The antibody Fv in these trials covers an arginine-rich helical face of its target, along with neighbouring strands and loops. The target is a PqqD family peptide modification chaperone from Desulfovibrionaceae, or possibly one domain of it. All structures and changes in binding described here are computed, not measured.

Target sequence: MGLFKRKPKPVMNREQALNMVVVRNETVRPETGAGGLVRLHYEVASRPWFGRLAERVGMWDGSPVQRTLELDELGSFVWNTIDDKQTVRALSERFVQRYRVQTREAEVAVTEFLRQLGRRGLIALL

Starting Fv: VH: DVQLQESGPSLVKPSQTLSLTCSVTGDLNKVLEVSWIRKFPGNRLEYMGYVDLRGDTDYNPSLKSRISITRDTSKNQYYLDLNSVTTEDTATYYCANEELDYWGQGTLVTVSA VL: DIVLTQSPATLSVTPGNSVSLSCRASQSVDYLLHWYQQKSHESPRLLIKAMFLRHSGIPSRFSGSGSGTDFTLSINSVETEDFGMYFCQQDGYWPWTFGGGTKLEIK

The two are predicted to dock like this:
Amino acid sequence: MGLFKRKPKPVMNREQALNMVVVRNETVRPETGAGGLVRLHYEVASRPWFGRLAERVGMWDGSPVQRTLELDELGSFVWNTIDDKQTVRALSERFVQRYRVQTREAEVAVTEFLRQLGRRGLIALL
Amino acid sequence: DVQLQESGPSLVKPSQTLSLTCSVTGDLNKVLEVSWIRKFPGNRLEYMGYVDLRGDTDYNPSLKSRISITRDTSKNQYYLDLNSVTTEDTATYYCANEELDYWGQGTLVTVSA
Amino acid sequence: DIVLTQSPATLSVTPGNSVSLSCRASQSVDYLLHWYQQKSHESPRLLIKAMFLRHSGIPSRFSGSGSGTDFTLSINSVETEDFGMYFCQQDGYWPWTFGGGTKLEIK
């Protein structure tokens, strides 16, 4: 599956993902909250309202849905390190430098965090 | 925080449609999409499928001809419909968020004549 | 479908001792292997995400390791609250699948 895509998902191996550049969605509104943790305010395009009855008619009518994601300490570090020019690998190396963990552990942690952001449309891999 | 809760009948007859509702309350930011999972007698877990906020779905191929997952975003409710059930569909049914880190309490559905 | 084979099916342990639970995938799922705990009459509880990442609120005595097809959940110094079922789950290849579980019980 594509690392940060939902569907349809081409298979992308981890090495390919590590070499991709992380770019933030310009419409995301970051805010520093309590304890220095980052909160990300964003919008999700809403498809038509569905209930069991409305689903049968297949109507599309939606407004943007406002969402907020509060990042933990590690997620806040990674988010603040994104500069729209670094690769996933480079971010993972910065994570190793900060937290002194094994390279593979950092790569998995950073990739998993970026996957969660990508699912929400907060970043893209280019 | 966020709560997911399953509701619906606990007894369904063979050949009928099993219909369940997942109600989501609290911090809706914790739920981007809703998954349905069931646990059979004997502790076997099966991922059934999901629906996202956009209404897109994917279903386990083992259920694809029988399953429908839908939602009503105005009510923060998500629905599971499983058609043409047999006694082999007897299970505890759970809804969960996309990361599978928030789960409902589960509801046992028995399929029996 | 990816088959996840957990072993042993039942593991008896005296509290205070350490244990390892095994999950083997029928093909590589890279790091996309997750661990859950489920106690009687409770919902599954996420322990480890993506092979290594301990979920928020999970005690440090739980840790994960592995490589592509062979995965291990380790519990150092088992506590009485740790007894119950443990499941692995993969989301590398659709459909997502669960292992058959390991029951951890008091010796």
């Amino acid at each position: 599956m594509g690392l940060f895509k939902r569907k349809p998902k081409p298979v992308m191996n981890r090495e390919q993902a590590l070499n991709m550049v992380v770019v933030r969605n310009e419409t995301v509104r970051p805010e520093t909250g309590a304890g220095g943790l980052v909160r990300l305010h964003y919008e999700v395009a809403s498809r038509p309202w569905f209930g069991r009855l409305a689903e049968r008619v297949g109507m599309w009518d939606g407004s943007p849905v406002q969402r907020t994601l509060e990042l933990d300490e590690l997620g806040s570090f990674v988010w603040n390190t994104i500069d729209d020019k670094q690769t996933v690998r480079a971010l993972s190396e910065r994570f190793v430098q900060r937290y002194r963990v094994q390279t593979r552990e950092a790569e998995v942690a950073v990739t998993e965090f970026l996957r969660q952001l990508g699912r929400r449309g907060l970043i893209a891999l280019l | 925080d966020v709560q997911l809760q399953e509701s619906g009948p606990s007894l369904v007859k063979p050949s009928q449609t099993l219909s369940l509702t997942c109600s989501v309350t609290g911090d809706l930011n914790k739920v981007l999409e809703v998954s349905w999972i069931r646990k059979f007698p004997g502790n076997r877990l099966e991922y059934m499928g999901y629906v996202d906020l956009r209404g897109d779905t994917d279903y386990n191929p083992s259920l694809k001809s029988r399953i429908s997952i839908t939602r009503d975003t105005s009510k923060n409710q998500y629905y599971l419909d499983l058609n043409s059930v047999t006694t082999e569909d007897t299970a505890t049914y759970y809804c969960a968020n996309e990361e599978l880190d928030y789960w409902g309490q589960g509801t046992l559905v028995t399929v029996s004549a | 479908d990816i088959v996840l084979t957990q072993s042993p099916a039942t593991l008896s342990v005296t509290p205070g001792n350490s244990v390892s639970l095994s999950c083997r995938a029928s093909q590589s799922v890279d790091y996309l292997l997750h661990w859950y705990q489920q106690k009687s009459h409770e919902s599954p509880r996420l322990l480890i995400k993506a092979m290594f990442l301990r979920h928020s609120g999970i005690p440090s005595r739980f840790s994960g390791s592995g490589s592509g097809t062979d995965f291990t959940l380790s519990i150092n110094s088992v506590e009485t609250e740790d007894f119950g079922m443990y499941f692995c789950q993969q989301d590398g290849y659709w459909p997502w699948t669960f292992g058959g579980g390991t029951k951890l019980e008091i010796k």

Numbering runs sequentially along each chain, not by an antibody scheme. Binder residues are marked VH or VL, and unmarked residues belong to the target. Each trial is compared with the parent sequence, meaning the best design so far.

## Trial 1: VH N29T

Does VH N29T favour binding or disfavour it?

Prediction: It strongly disfavours it. In CDR-H1, VH N29 rests against T68 and hydrogen bonds to its backbone. Threonine only grazes T68 and R120, perhaps because its shorter, branched side chain cannot reach the same way. The pose shifts, and backbone hydrogen bonds from VH L28 to R67 and VH L20 to R52 disappear.

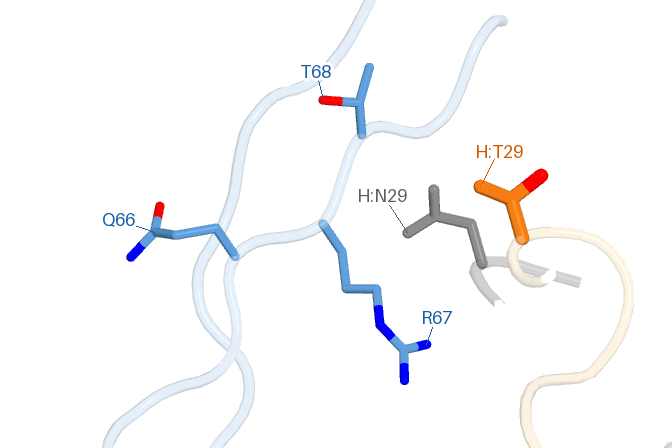
VH N29T near Q66, R67 and T68, with the old side chain gray, the new one orange and target residues blue. The close-ups each come from a single predicted structure, whose polar contacts are dashed; the description keeps to bonds found in a majority of the models.

## Trial 2: VH R54A

Is VH R54A a gain, a loss or neutral for binding?

Prediction: Neutral. This CDR-H2 position hydrogen bonds to R47 through its backbone, which alanine does too. The long arginine side chain seems to add little, and the parent sequence stays.

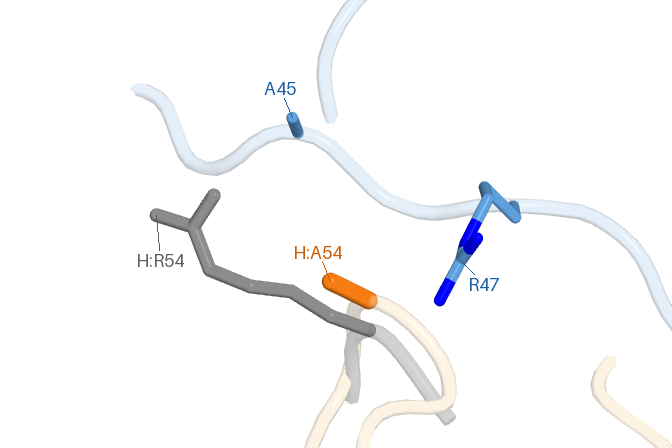
VH R54A with target residues A45 and R47.

## Trial 3: VH G55D

How does binding respond to VH G55D?

Prediction: It is essentially unchanged. Aspartate packs against R47, which the CDR-H2 glycine only brushes. Meanwhile the VH framework loses its hold on R52, including a salt bridge from VH D81. The changes may cancel, and the mutation is dropped.

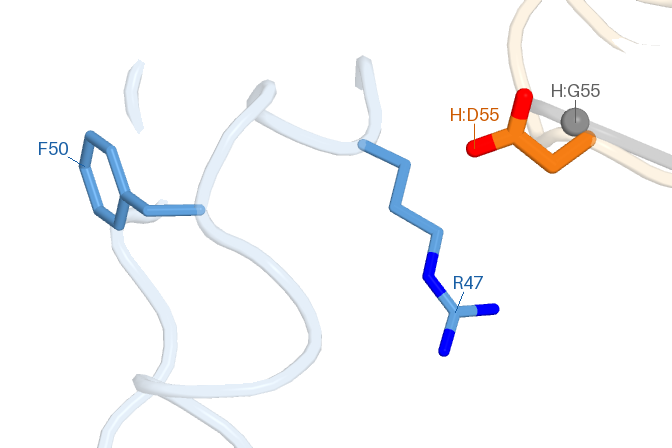
VH G55D with target residues R47 and F50.

## Trial 4: VL M51K

If built, would the VL M51K variant beat the parent sequence?

Prediction: Probably not; it would fall far short. VL M51 in CDR-L2 makes only glancing contact with R104. Lysine might be repelled by that arginine, but the variant has no reliable pose, so there are no contacts to confirm the idea.

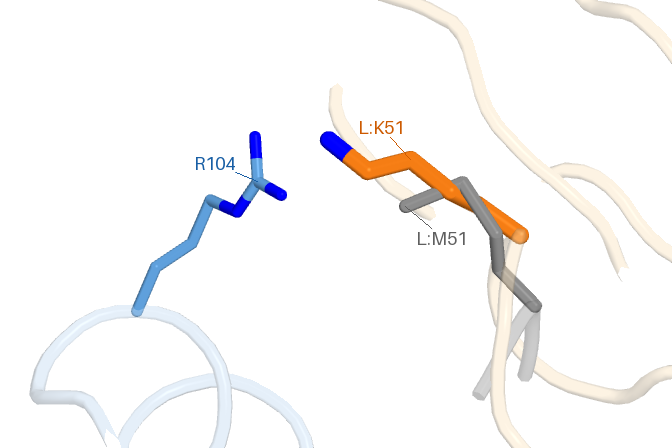
VL M51K with target residue R104.

## Trial 5: VL G92Y

Does VL G92Y help binding or hinder it?

Prediction: It helps. The CDR-L3 glycine has no stable contact with the target. Tyrosine lies against P10, V11 and N13, and its backbone hydrogen bonds to that of V11. Covering this N-terminal stretch with a broad ring plausibly outweighs the salt bridges lost between VH E33 and R119 and between VL D30 and R14. VL G92Y joins the parent sequence.

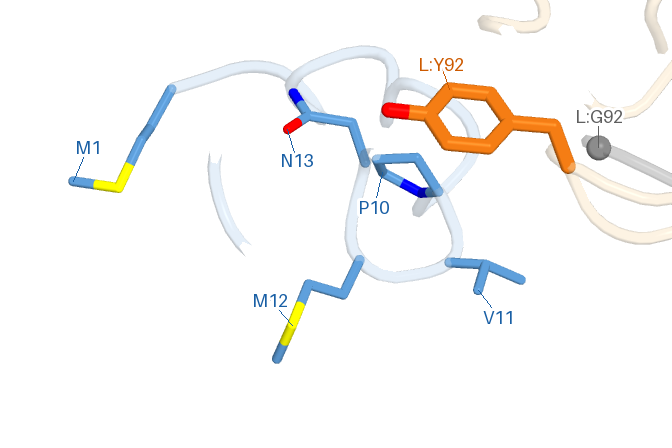
VL G92Y with target residues M1, P10, V11, M12 and N13.

## Trial 6: VH R54N

Should VH R54N be labelled a gain, a loss or neutral?

Prediction: A loss. The backbone hydrogen bond to R47 goes, leaving asparagine loosely near A45, R47 and W60, and VH L53 comes away from R67. Since alanine was tolerated earlier, removing arginine is an unlikely cause. Asparagine may instead alter how the loop sits.

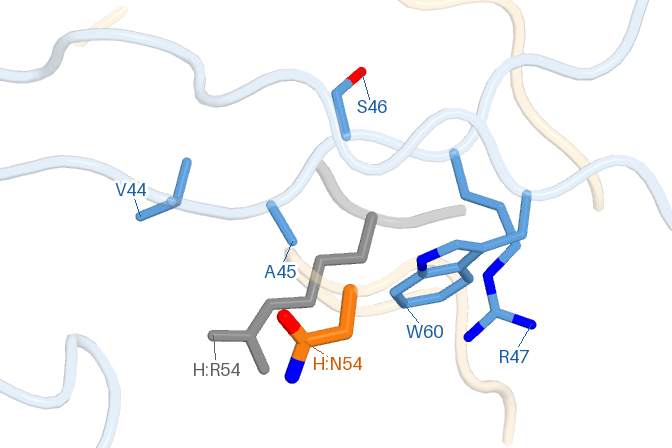
VH R54N with target residues V44, A45, S46, R47 and W60.

## Trial 7: VH E33W

What is the binding outcome of VH E33W?

Prediction: Improved binding. In the current parent sequence, this CDR-H1 glutamate hardly reaches R119. Tryptophan packs against it, and a large aromatic face generally suits arginine's flat, charged end. R119 also gains a salt bridge with VL D91. Together these may outweigh lost contacts, including those of CDR-H2 with R47 and R67. VH E33W is carried forward.

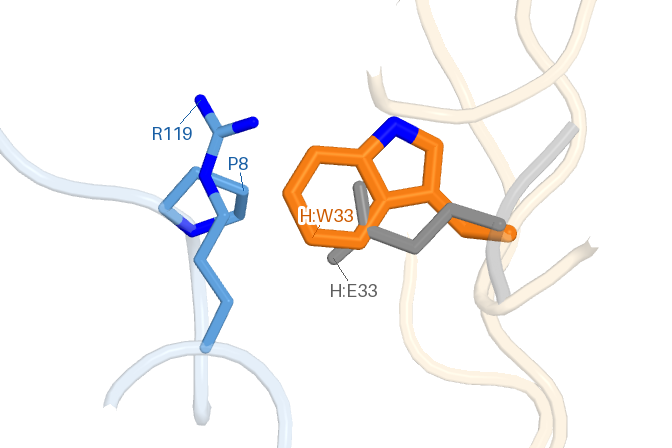
VH E33W with target residues P8 and R119.

## Trial 8: VH W33F and VL D30G

Would a variant with both VH W33F and VL D30G outdo the parent sequence?

Prediction: Probably not; it would trail by a wide margin. Phenylalanine does not keep tryptophan's packing against R119. In CDR-L1, glycine gives up aspartate's contact with N13 and its hydrogen bond to the R14 backbone. Neither smaller residue touches the target consistently, and VL Y92 also leaves N13. The damage cannot be assigned to either mutation alone.

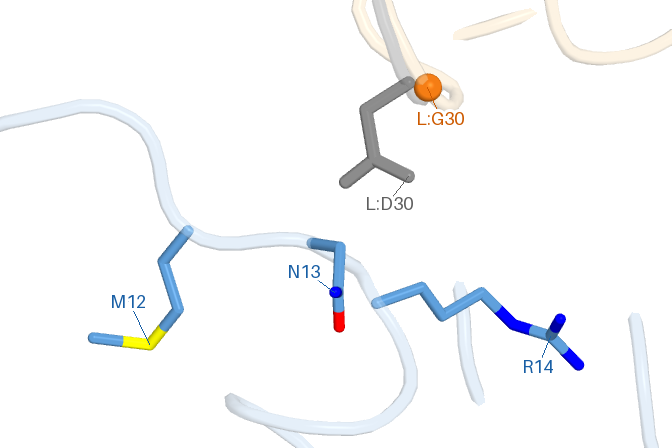
VL D30G with target residues M12, N13 and R14.

## Trial 9: VL Y92F

Does VL Y92F favour binding or work against it?

Prediction: Neither, it seems. Phenylalanine sits against V11 and N13 just as tyrosine does, suggesting that the ring matters and the hydroxyl is dispensable. The parent sequence keeps tyrosine.

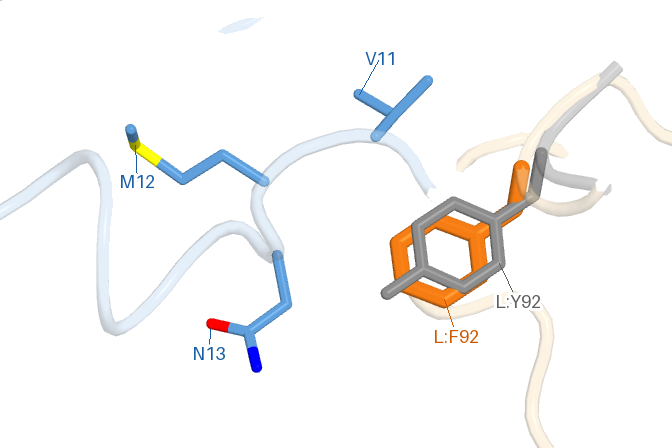
VL Y92F with target residues V11, M12 and N13.

## Trial 10: VH N29T

In the current parent sequence, is VH N29T a gain, a loss or neutral?

Prediction: A loss. Threonine still packs against T68 but lacks asparagine's contact with R67 and its hydrogen bond to the T68 backbone. VH L28 again loses its backbone bond to R67. Seeing this in both backgrounds suggests that asparagine helps fasten CDR-H1 to the target strand.

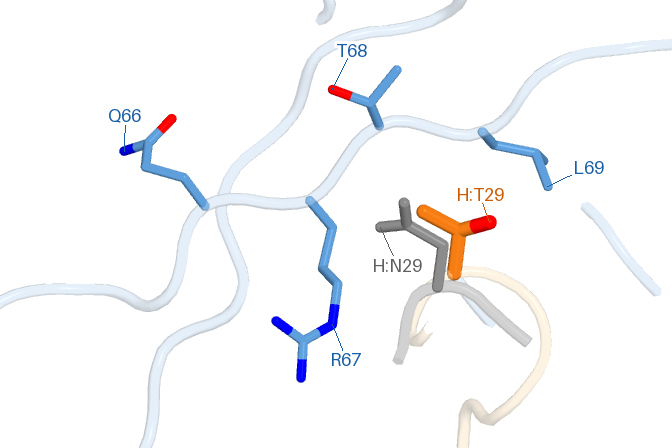
VH N29T with target residues Q66, R67, T68 and L69.

## Trial 11: VH E98N

How would you characterise binding after VH E98N?

Prediction: Impaired. The CDR-H3 glutamate forms a salt bridge with R120, whereas the shorter, uncharged asparagine merely skims R119. VL Y92 picks up contacts with P10 and V11, but these apparently cannot make up for the missing charge pair.

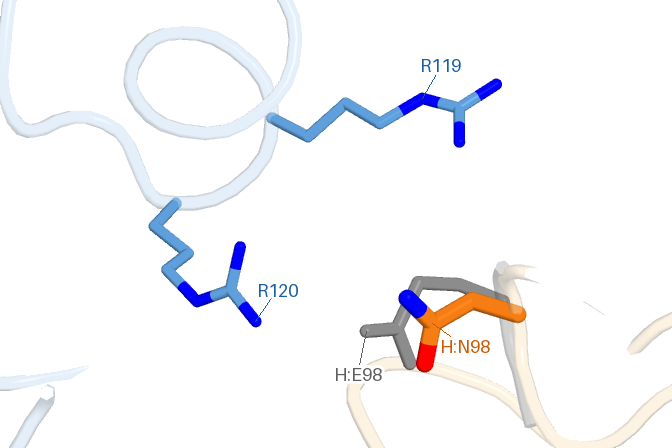
VH E98N with target residues R119 and R120.

## Trial 12: VH L32E and VH R54A

Would combining VH L32E and VH R54A beat the parent sequence?

Prediction: Most likely, yes. In CDR-H1, leucine offers R119 and R120 only nonpolar packing. Glutamate forms salt bridges with R6 and R120 and a hydrogen bond to Y42, a natural match for this basic site. At VH position 54, packing against A45 and S46 gives way to light contact, while nearby VH D52 pairs with R6 and VH L53 returns to R67.

VH R54A alone was neutral in an earlier background, which hints that the glutamate matters more. VH L32E is not tested alone, however, so the credit belongs to the pair. Both enter the parent sequence.

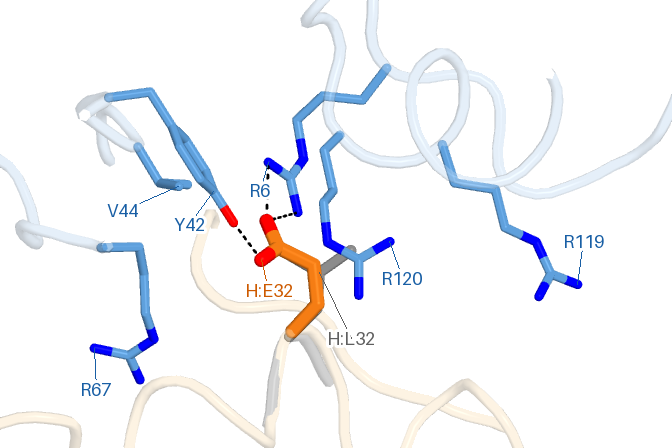
VH L32E with target residues R6, Y42, V44, R67, R119 and R120.

## Trial 13: VH D58E

Is VH D58E favourable or unfavourable for binding?

Prediction: Unfavourable. This CDR-H2 aspartate both packs against K9 and forms a salt bridge with it. Glutamate keeps the bridge but not the packing, and VL Y31 loses its hydrogen bond to E112. The longer side chain may fit less snugly despite having the same charge.

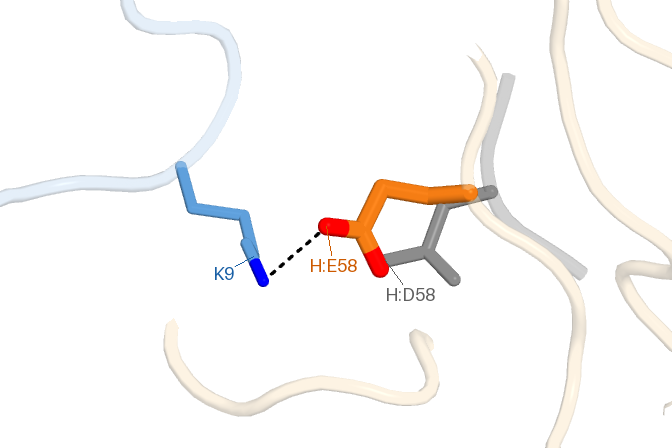
VH D58E with target residue K9.

## Trial 14: VL W94Q

Does VL W94Q count as a gain, a loss or neutral?

Prediction: A loss. The CDR-L3 tryptophan lies against K9, while glutamine makes only slight contact with P8. VH D58 loses both its packing and its salt bridge with K9, so the ring may hold that flexible lysine in position. The VL Y31 hydrogen bond to E112 also goes.

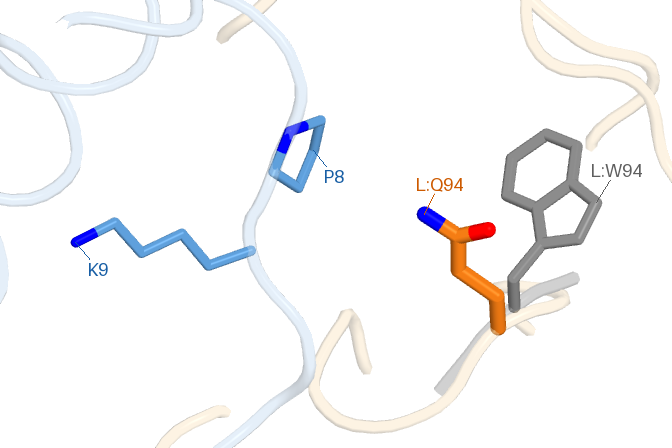
VL W94Q with target residues P8 and K9.

## The resulting design

The best design comes from trial 12 and carries VH L32E, VH E33W, VH R54A and VL G92Y. It is predicted to bind far better than the starting Fv, and its interface is modelled with confidence.

Final Fv: VH: DVQLQESGPSLVKPSQTLSLTCSVTGDLNKVEWVSWIRKFPGNRLEYMGYVDLAGDTDYNPSLKSRISITRDTSKNQYYLDLNSVTTEDTATYYCANEELDYWGQGTLVTVSA VL: DIVLTQSPATLSVTPGNSVSLSCRASQSVDYLLHWYQQKSHESPRLLIKAMFLRHSGIPSRFSGSGSGTDFTLSINSVETEDFGMYFCQQDYYWPWTFGGGTKLEIK

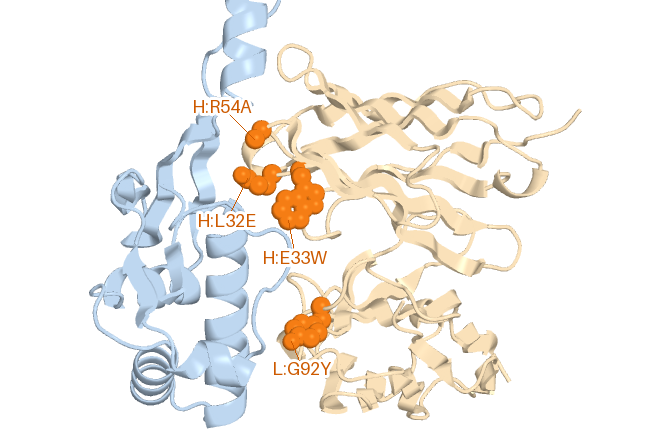
The final complex, with the target pale blue, the binder pale orange and side chains that differ from the start as orange spheres.

## What this target wants

The predictions favour acidic side chains that reach the target's basic residues: VH E98 at R120, VH D58 at K9 and, alongside VH A54, VH E32 between R6 and R120. VH E99 and VL D91 also form salt bridges with the helical face, though neither is varied here.

They also favour aromatic rings: tryptophan at VH 33 against R119, tryptophan at VL 94 against K9, and tyrosine or phenylalanine at VL 92 along the N-terminal stretch. At the target strand, asparagine at VH 29 is preferred, probably for its hydrogen bond to the T68 backbone.

The changes to avoid, on these predictions, are threonine at VH 29, asparagine at VH 54 or VH 98, a longer acid at VH 58, glutamine at VL 94, lysine at VL 51 near R104, and shrinking VH W33 and VL D30 together.